Designing an antibody Fv against bacterial inosine-5'-monophosphate dehydrogenase

The target, from bacterial inosine-5'-monophosphate dehydrogenase and possibly a single domain of it: MKIVRQLLESKGNSILAVTPDTCVYDALVIMAEKHVGALLVMEGDRLVGIFSERDYAREIALKGKTSRDTPISAAMTPQHCLITVTLNDTVESCMNLISDKRIRHLPVLDDGRVVGVLSIGDLVKETIAHQRFLIDQLESYIKS

The starting antibody Fv: VH: QITLKESGPTLVKPTQTLTLTCTFSGFSLSTSGIGLSWIRQPPGKALEWLASIWYNDGKDYNPSLKSRLTVTKDTSKNQVVLTMTNMDPVDTATYYCARIEYGNFNYWGQGTLVTVSS VL: DIQMTQSPSSLSTSVGDRVTITCRASQDVRSYLAWYQQKPGKAPKLLIYDASRLQSGVASRFSGSGSGTDFTFTISSLQPEDVATYFCQQFSTFHFTFGQGTKLEIK

Co-folded model of the target and the binder:
Amino acid sequence: MKIVRQLLESKGNSILAVTPDTCVYDALVIMAEKHVGALLVMEGDRLVGIFSERDYAREIALKGKTSRDTPISAAMTPQHCLITVTLNDTVESCMNLISDKRIRHLPVLDDGRVVGVLSIGDLVKETIAHQRFLIDQLESYIKS
Amino acid sequence: QITLKESGPTLVKPTQTLTLTCTFSGFSLSTSGIGLSWIRQPPGKALEWLASIWYNDGKDYNPSLKSRLTVTKDTSKNQVVLTMTNMDPVDTATYYCARIEYGNFNYWGQGTLVTVSS
Amino acid sequence: DIQMTQSPSSLSTSVGDRVTITCRASQDVRSYLAWYQQKPGKAPKLLIYDASRLQSGVASRFSGSGSGTDFTFTISSLQPEDVATYFCQQFSTFHFTFGQGTKLEIK
Repeated sequence: MKIVRQLLESKGNSILAVTPDTCVYDALVIMAEKHVGALLVMEGDRLVGIFSERDYAREIALKGKTSRDTPISAAMTPQHCLITVTLNDTVESCMNLISDKRIRHLPVLDDGRVVGVLSIGDLVKETIAHQRFLIDQLESYIKS
Repeated sequence: QITLKESGPTLVKPTQTLTLTCTFSGFSLSTSGIGLSWIRQPPGKALEWLASIWYNDGKDYNPSLKSRLTVTKDTSKNQVVLTMTNMDPVDTATYYCARIEYGNFNYWGQGTLVTVSS
Repeated sequence: DIQMTQSPSSLSTSVGDRVTITCRASQDVRSYLAWYQQKPGKAPKLLIYDASRLQSGVASRFSGSGSGTDFTFTISSLQPEDVATYFCQQFSTFHFTFGQGTKLEIK
């Protein structure tokens, strides 16, 4: 099965990020326009958090806050509560993290710098592709 | 096995600079989600967080003490160093280093009492 | 900063009794709250994280509940070895803050 480096190379490394001072409304506009469920929150090169549609629902909508008046730093998952992975981690270990920790996005770091983000969808797609490859190899062996 | 140990002077005069070293083993400070923090406790008082240094080289300081604090790390030596300037008798406390994982202090050193008096 | 206020400051009760300690945050900390036990001359020990999750190796008589600003720590049946000071700690921001502590004694 692939490692994170290989998966990022095949899916692309496009990273969408905002600053902690960005209001939640502007973050939601970016997420809607770019069709993504989460944004990284960055101060320069430092990852300080992740903001997701899940965070919006729980921290803004259900709490009666306004998205225009709330900075993203008040609703995001802060970096000290984030789980991240490296380029050398396996897709299988990432699947285990997502399952065990019930998270939907894994920022990817290389030497402390963000180089990508993996979603549960990315990992599921790769897992299915790998299982299909194994099935095809076994079928080829049996039919030979 | 995870261990942390604070070292440094136990007596400091007012206005002097305190330098404490946390030597740790059994984990890497480069592992994602991991940080190391300095926390102090004056005798019979509440814990007060001082500073954190994170796997991604991020640093955070208690805002009320920020001008007096510097935290650095040397991952090759498994050490984190706290420097606190302009010590005063009110800074007399037990100083701990503690590992953070997911925002929780799950491993602590034994602590070192630092007394500030003339 | 986020102020953490514990109640009561001290508590004296009997072995086998149920113990309840509360912690109030000055602003919403979600479920980013931990509870610690500290025995005299020792470093704190993590008991509860994420408001209600029991740390590995911690006895099941300890529990936590709450979210937002109001949190409760419970010892279902007090044991002699539970004599200690108990602290809450919020981690919703990088500026970690602790409650002032609750000293628990057996009468």

Antibody residues are labelled heavy or light and numbered sequentially along each chain; residues without a chain label belong to the target. All structures and outcomes here are computed, so they are plausible predictions that no measurement has confirmed.

The site centres on a target loop containing P78, Q79, H80, C81, I83 and T84. In the starting model, H80 lies among heavy W54, light F94 and light F96, and forms a hydrogen bond with the backbone of light F91. Light Y32 rests against P78 and C81, and heavy Y102 against I83. On one flank, heavy S32 hydrogen-bonds to T84, while heavy Y55 and heavy D60 meet the strand residues L109 and R46, respectively. On the other, light D28 and light R30 form salt bridges with the helical residues K63 and E59.

The first design carries heavy N56D, in CDR-H2, and ranks lower than the start. The asparagine only grazes R46, L47, Q79 and G112, and with aspartate the model finds no reliable placement for the antibody. A negative charge near R46 might look attractive, but it brings no predicted benefit, and the contacts leave the cause unclear. The asparagine stays.

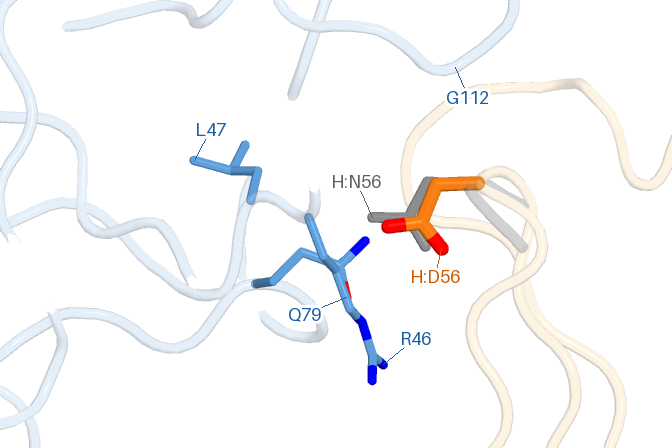
Heavy N56D near R46, L47, Q79 and G112, with the old side chain in gray, the new one in orange and target residues in blue. These views use one predicted model apiece and draw its polar contacts as dashes; some don't hold up in repeat predictions, and the text doesn't count them.

Heavy S32K, in CDR-H1, is predicted to be advantageous. The short serine hydrogen-bonds to the side chain and backbone of T84. Lysine instead lies along I83, V85 and L97 and forms a salt bridge with D89. It appears to use both parts of its side chain, with the methylene groups covering a nonpolar patch and the charged tip meeting an acid.

T84 finds new hydrogen-bonding partners in heavy Y55 and heavy N56, although heavy Y55 leaves L109 and light F94 loses its contact with H80. The gain may therefore owe something to the neighbours as well as to the lysine's own contacts. This becomes the best design so far, and later swaps build on it.

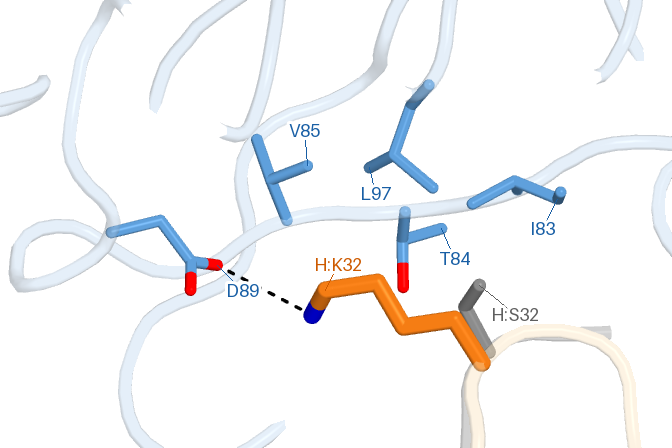
Heavy S32K with target I83, T84, V85, D89 and L97, the earlier binder superimposed on the new pose.

With heavy N56L, predicted affinity is much lower. In the best design so far, this asparagine hydrogen-bonds to T84 and sits against L109, whereas leucine touches T86 instead. Leucine is similar in size but has no polar group, so the missing hydrogen bond is a likely cost. Together with the earlier aspartate result, this suggests a preference for a neutral amide, and the asparagine is retained.

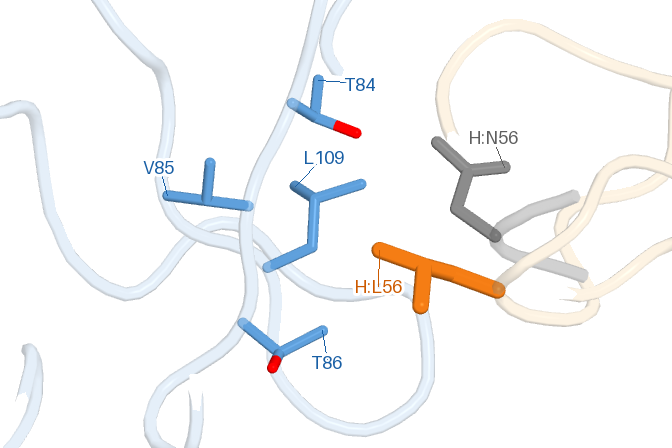
Heavy N56L beside target T84, V85, T86 and L109.

In CDR-L1, the swap light R30W is expected to reduce affinity. Arginine lies against E59 and A75 and donates hydrogen bonds to the backbone of A75 and M76. Tryptophan contacts R54, D55 and R58 and hydrogen-bonds to E59, and the antibody shifts on the target.

The effects reach the other chain. Heavy K32 picks up T84 and L109, and heavy N56 meets R46, but the lysine gives up I83, L97 and its salt bridge with D89. The new contacts apparently fail to repay those losses, and the swap is dropped.

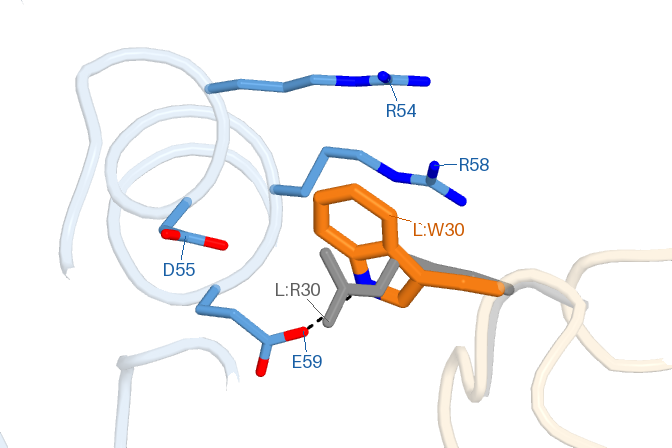
Light R30W with target R54, D55, R58 and E59, the earlier binder superimposed on the new pose.

Heavy K32F is predicted to be severely damaging. Lysine spans I83, V85 and L97 and pairs with D89, while the phenylalanine design has no dependable pose from which to read contacts. A ring might seem suited to the nonpolar patch, but it has neither the charge nor the flexibility of lysine, and either could matter. Lysine is kept.

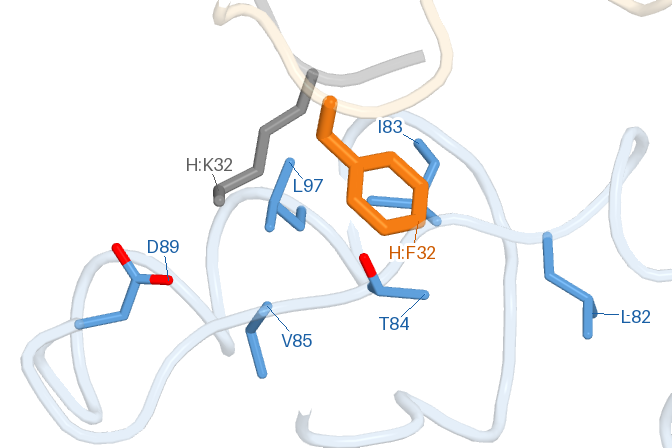
Heavy K32F shown against target L82, I83, T84, V85, D89 and L97.

The modelled interface deteriorates sharply with light R30I. Isoleucine still touches E59 and A75 and adds A74, but it cannot hydrogen-bond to the backbone of A75 and M76. Elsewhere, heavy N56 loses contact with L109. Both tryptophan and isoleucine find surface to cover at this position, yet both forfeit the backbone bonds, which suggests that the arginine's polar end supplies much of its value. The arginine remains.

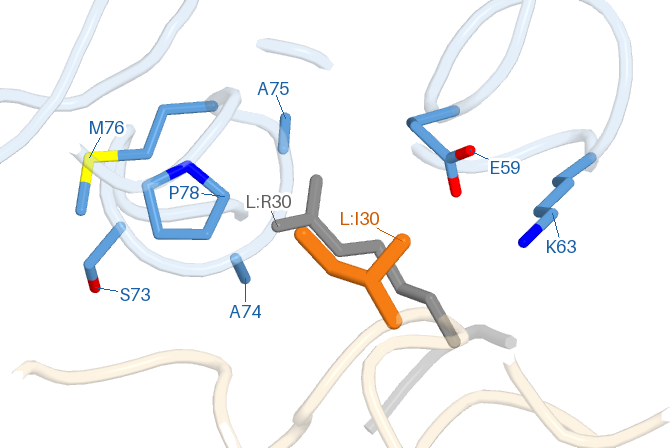
Light R30I among target E59, K63, S73, A74, A75, M76 and P78.

A design with heavy E101Y, in CDR-H3, ranks lower than the best so far. The glutamate makes only marginal contact with target K101, and tyrosine forms a hydrogen bond to it. That looks like a gain, but opposite charges attract even without close contact, so removing the acid may cost more than the new bond returns. The swap is not adopted.

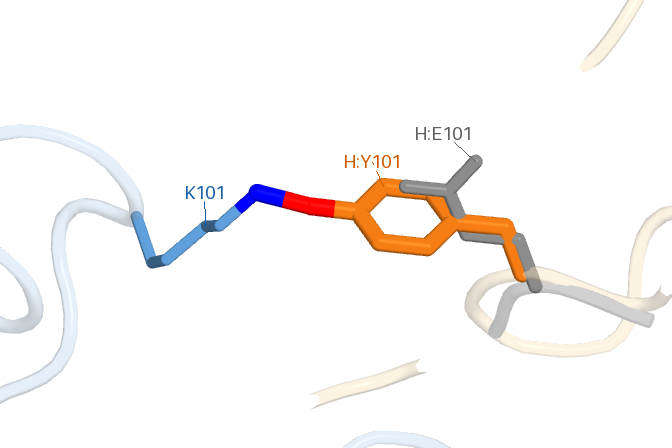
Heavy E101Y next to target K101.

Heavy G103D, in the same loop, is expected to reduce affinity greatly. The glycine just brushes H80, and the aspartate design cannot be placed on the target with confidence. Glycine fits tight spaces and allows backbone shapes that other residues resist. Either property could be needed here, though the contacts do not settle the matter. Glycine stays.

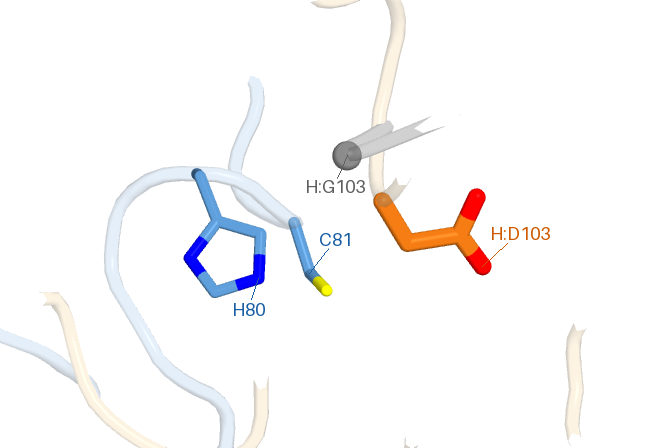
Heavy G103D near target H80 and C81.

Predicted affinity is higher with heavy W54M, in CDR-H2. Tryptophan leans on H80, whereas methionine makes no lasting contact with the target, so direct contacts do not explain the gain. One possibility is that a smaller, flexible side chain eases crowding around the histidine, which also has light-chain partners. The best design so far now carries heavy S32K + W54M.

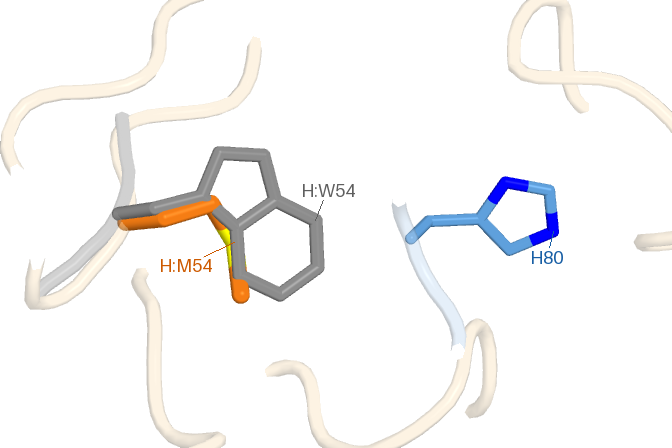
Heavy W54M beside target H80.

Heavy Y102T, in CDR-H3, is predicted to be tolerated, with little change either way. Tyrosine covers C81 and I83, while the shorter threonine scarcely reaches H80 and C81. The ring's packing thus seems to add little net benefit, a reminder that a residue can sit in an interface without carrying it. With no advantage from the swap, tyrosine is retained.

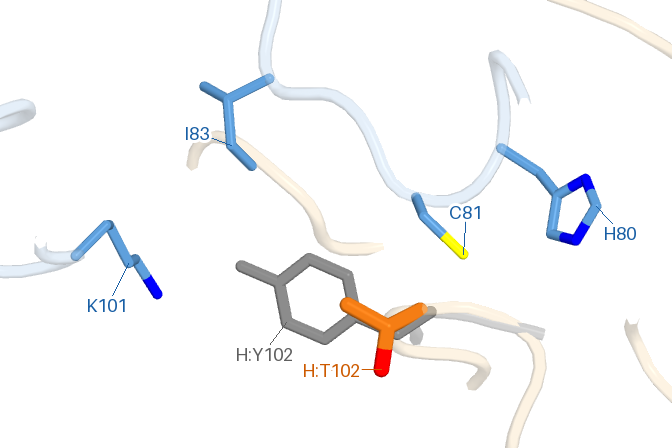
Heavy Y102T with target H80, C81, I83 and K101.

The design with heavy K32I ranks far lower. Isoleucine preserves contact with I83 and L97 but loses V85 and the salt bridge to D89, and a new contact between light F91 and C81 does not compensate. As with phenylalanine, nonpolar character alone appears insufficient. Lysine, which stays, is the only residue tried here that combines a long reach with a positive charge.

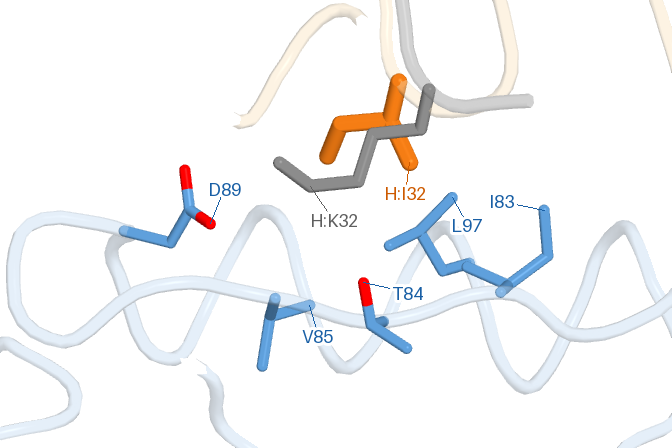
Heavy K32I facing target I83, T84, V85, D89 and L97.

Light F96L, in CDR-L3, leaves predicted affinity about the same. Phenylalanine touches H80, and leucine has no persistent target partner. Elsewhere, light R30 gains contact with A74, while heavy K66 comes near the similarly charged R46. These changes may offset one another, or the ring's contact may simply be worth little. The best design so far keeps phenylalanine.

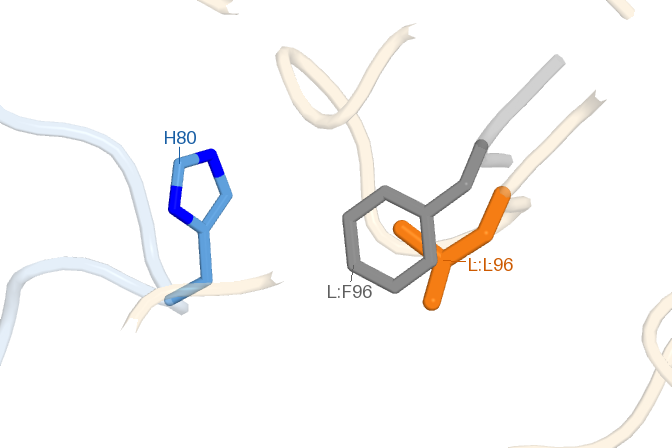
Light F96L beside target H80.

Heavy G103D is tried again, now alongside heavy M54, and is predicted to be strongly damaging. This time there is a pose to inspect, in which aspartate presses against C81, where glycine only skimmed H80. The added contact does not account for the loss. A similar outcome in both backgrounds supports the inference that this position accommodates a side chain, or at least a charged one, poorly. Glycine is again kept.

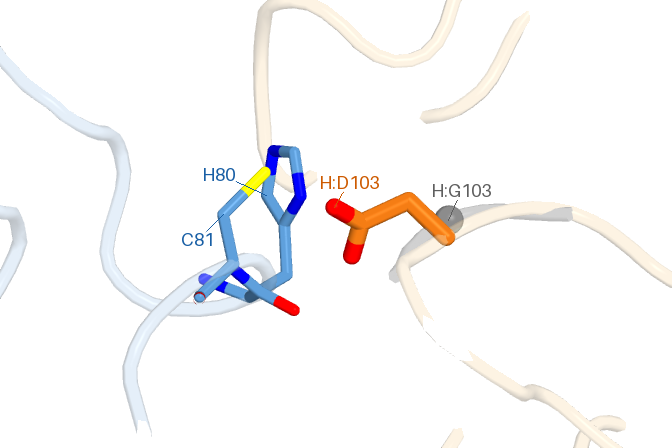
Heavy G103D with target H80 and C81.

With light T93A, in CDR-L3, the modelled interface deteriorates. Threonine and alanine both lie at the edge of contact with H80, so the visible differences are elsewhere. Heavy K32 and heavy Y55 gain hydrogen bonds to the backbone of T84 and L82, respectively, but light R30 loses the salt bridge it makes with E59 in the best design so far. Threonine may help position the light-chain loops, although the evidence is indirect. It stays in place.

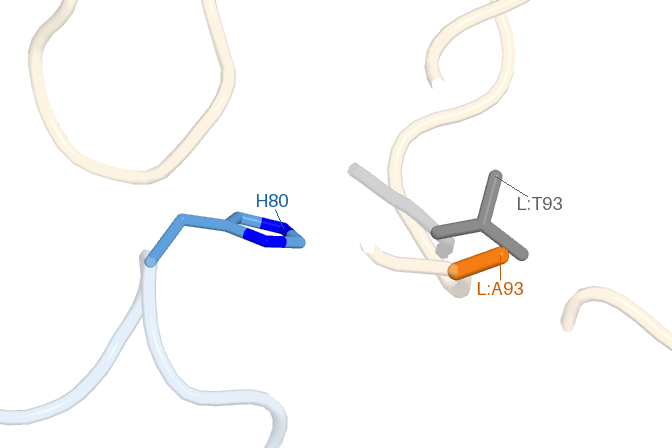
Light T93A near target H80.

Heavy G58F, in CDR-H2, is expected to enhance affinity. Glycine has no stable contact with the target, whereas phenylalanine lies against R46 and Q79, and light F94 regains its contact with H80. Arginine and glutamine are polar, but their methylene groups and flat ends offer good surfaces for an aromatic ring. The swap probably fills unused space, and it joins the best design so far.

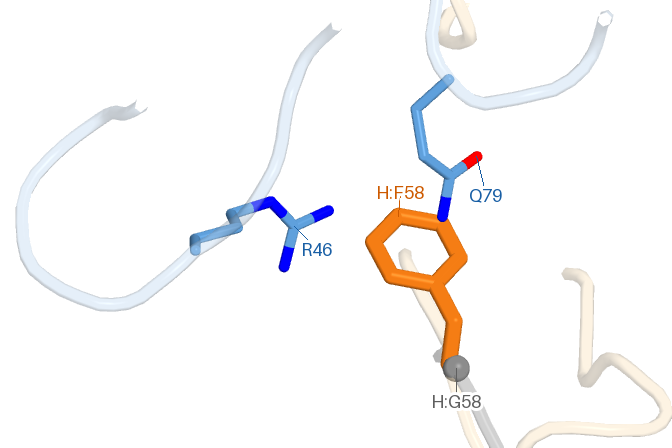
Heavy G58F with target R46 and Q79.

Light F91Y, in CDR-L3, is predicted to be neutral. Both residues hydrogen-bond to H80 through their own backbone, an interaction that an added hydroxyl on the ring need not disturb. The hydroxyl finds no target partner of its own, and phenylalanine is retained.

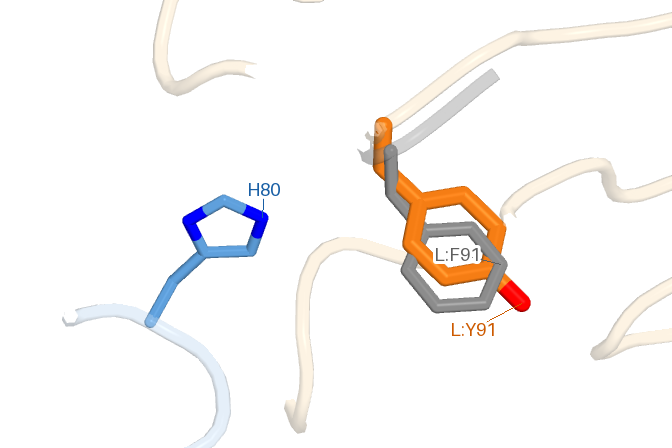
Light F91Y next to target H80.

A design with heavy F58N ranks about level with the best so far. Asparagine exchanges the ring's contacts with R46 and Q79 for a hydrogen bond to Q79, and light F94 again loses H80. Aromatic character is therefore apparently optional here. Both side chains reach Q79, as glycine does not, and that may be what counts. Phenylalanine remains.

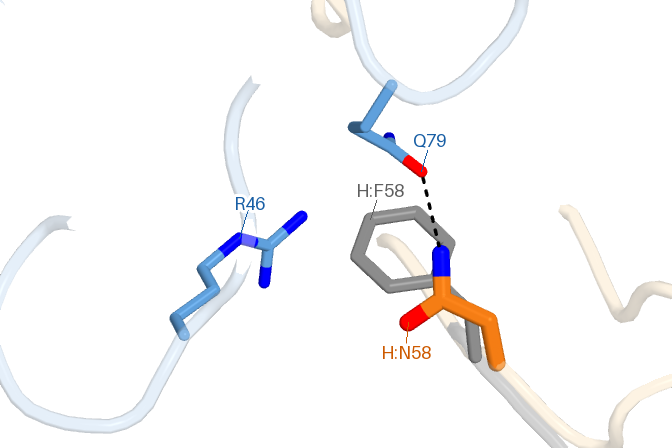
Heavy F58N with target R46 and Q79.

The best design overall is heavy S32K + W54M + G58F, with the light chain unchanged. It ranks far higher than the start, and its interface is predicted with confidence.

Its sequence is: VH: QITLKESGPTLVKPTQTLTLTCTFSGFSLSTKGIGLSWIRQPPGKALEWLASIMYNDFKDYNPSLKSRLTVTKDTSKNQVVLTMTNMDPVDTATYYCARIEYGNFNYWGQGTLVTVSS VL: DIQMTQSPSSLSTSVGDRVTITCRASQDVRSYLAWYQQKPGKAPKLLIYDASRLQSGVASRFSGSGSGTDFTFTISSLQPEDVATYFCQQFSTFHFTFGQGTKLEIK

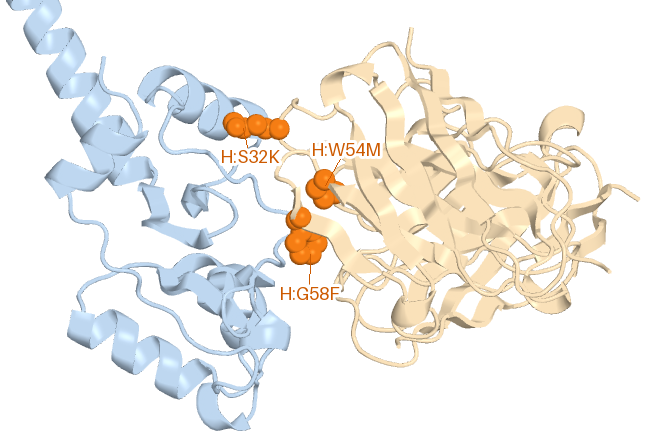
The whole final complex, with the target in pale blue, the binder in pale orange and the side chains that differ from the start as orange spheres.

The predictions favor a binder that holds both flanks of the H80 loop with long, positively charged side chains. Lysine at heavy 32 crosses I83, V85 and L97 to pair with D89, while arginine at light 30 pairs with E59 and bonds to the backbone of A75 and M76. In CDR-H2, they favor asparagine at heavy 56, bonding to T84, and a side chain at heavy 58 that reaches Q79, whether phenylalanine or asparagine. Heavy Y55 on T84 and heavy D60 on R46 also belong to the modelled interface, though no swap tests them.

Around H80 itself, aromatic bulk appears less important. Methionine is preferred to tryptophan at heavy 54, and heavy 102 and light 96 each tolerate a smaller residue. The changes to avoid, on these predictions, are hydrophobic replacements at heavy 32 or light 30, aspartate or leucine at heavy 56, and aspartate at heavy 103. Heavy E101 and light T93 are also better kept than swapped for tyrosine and alanine, respectively, even though they hardly meet the target.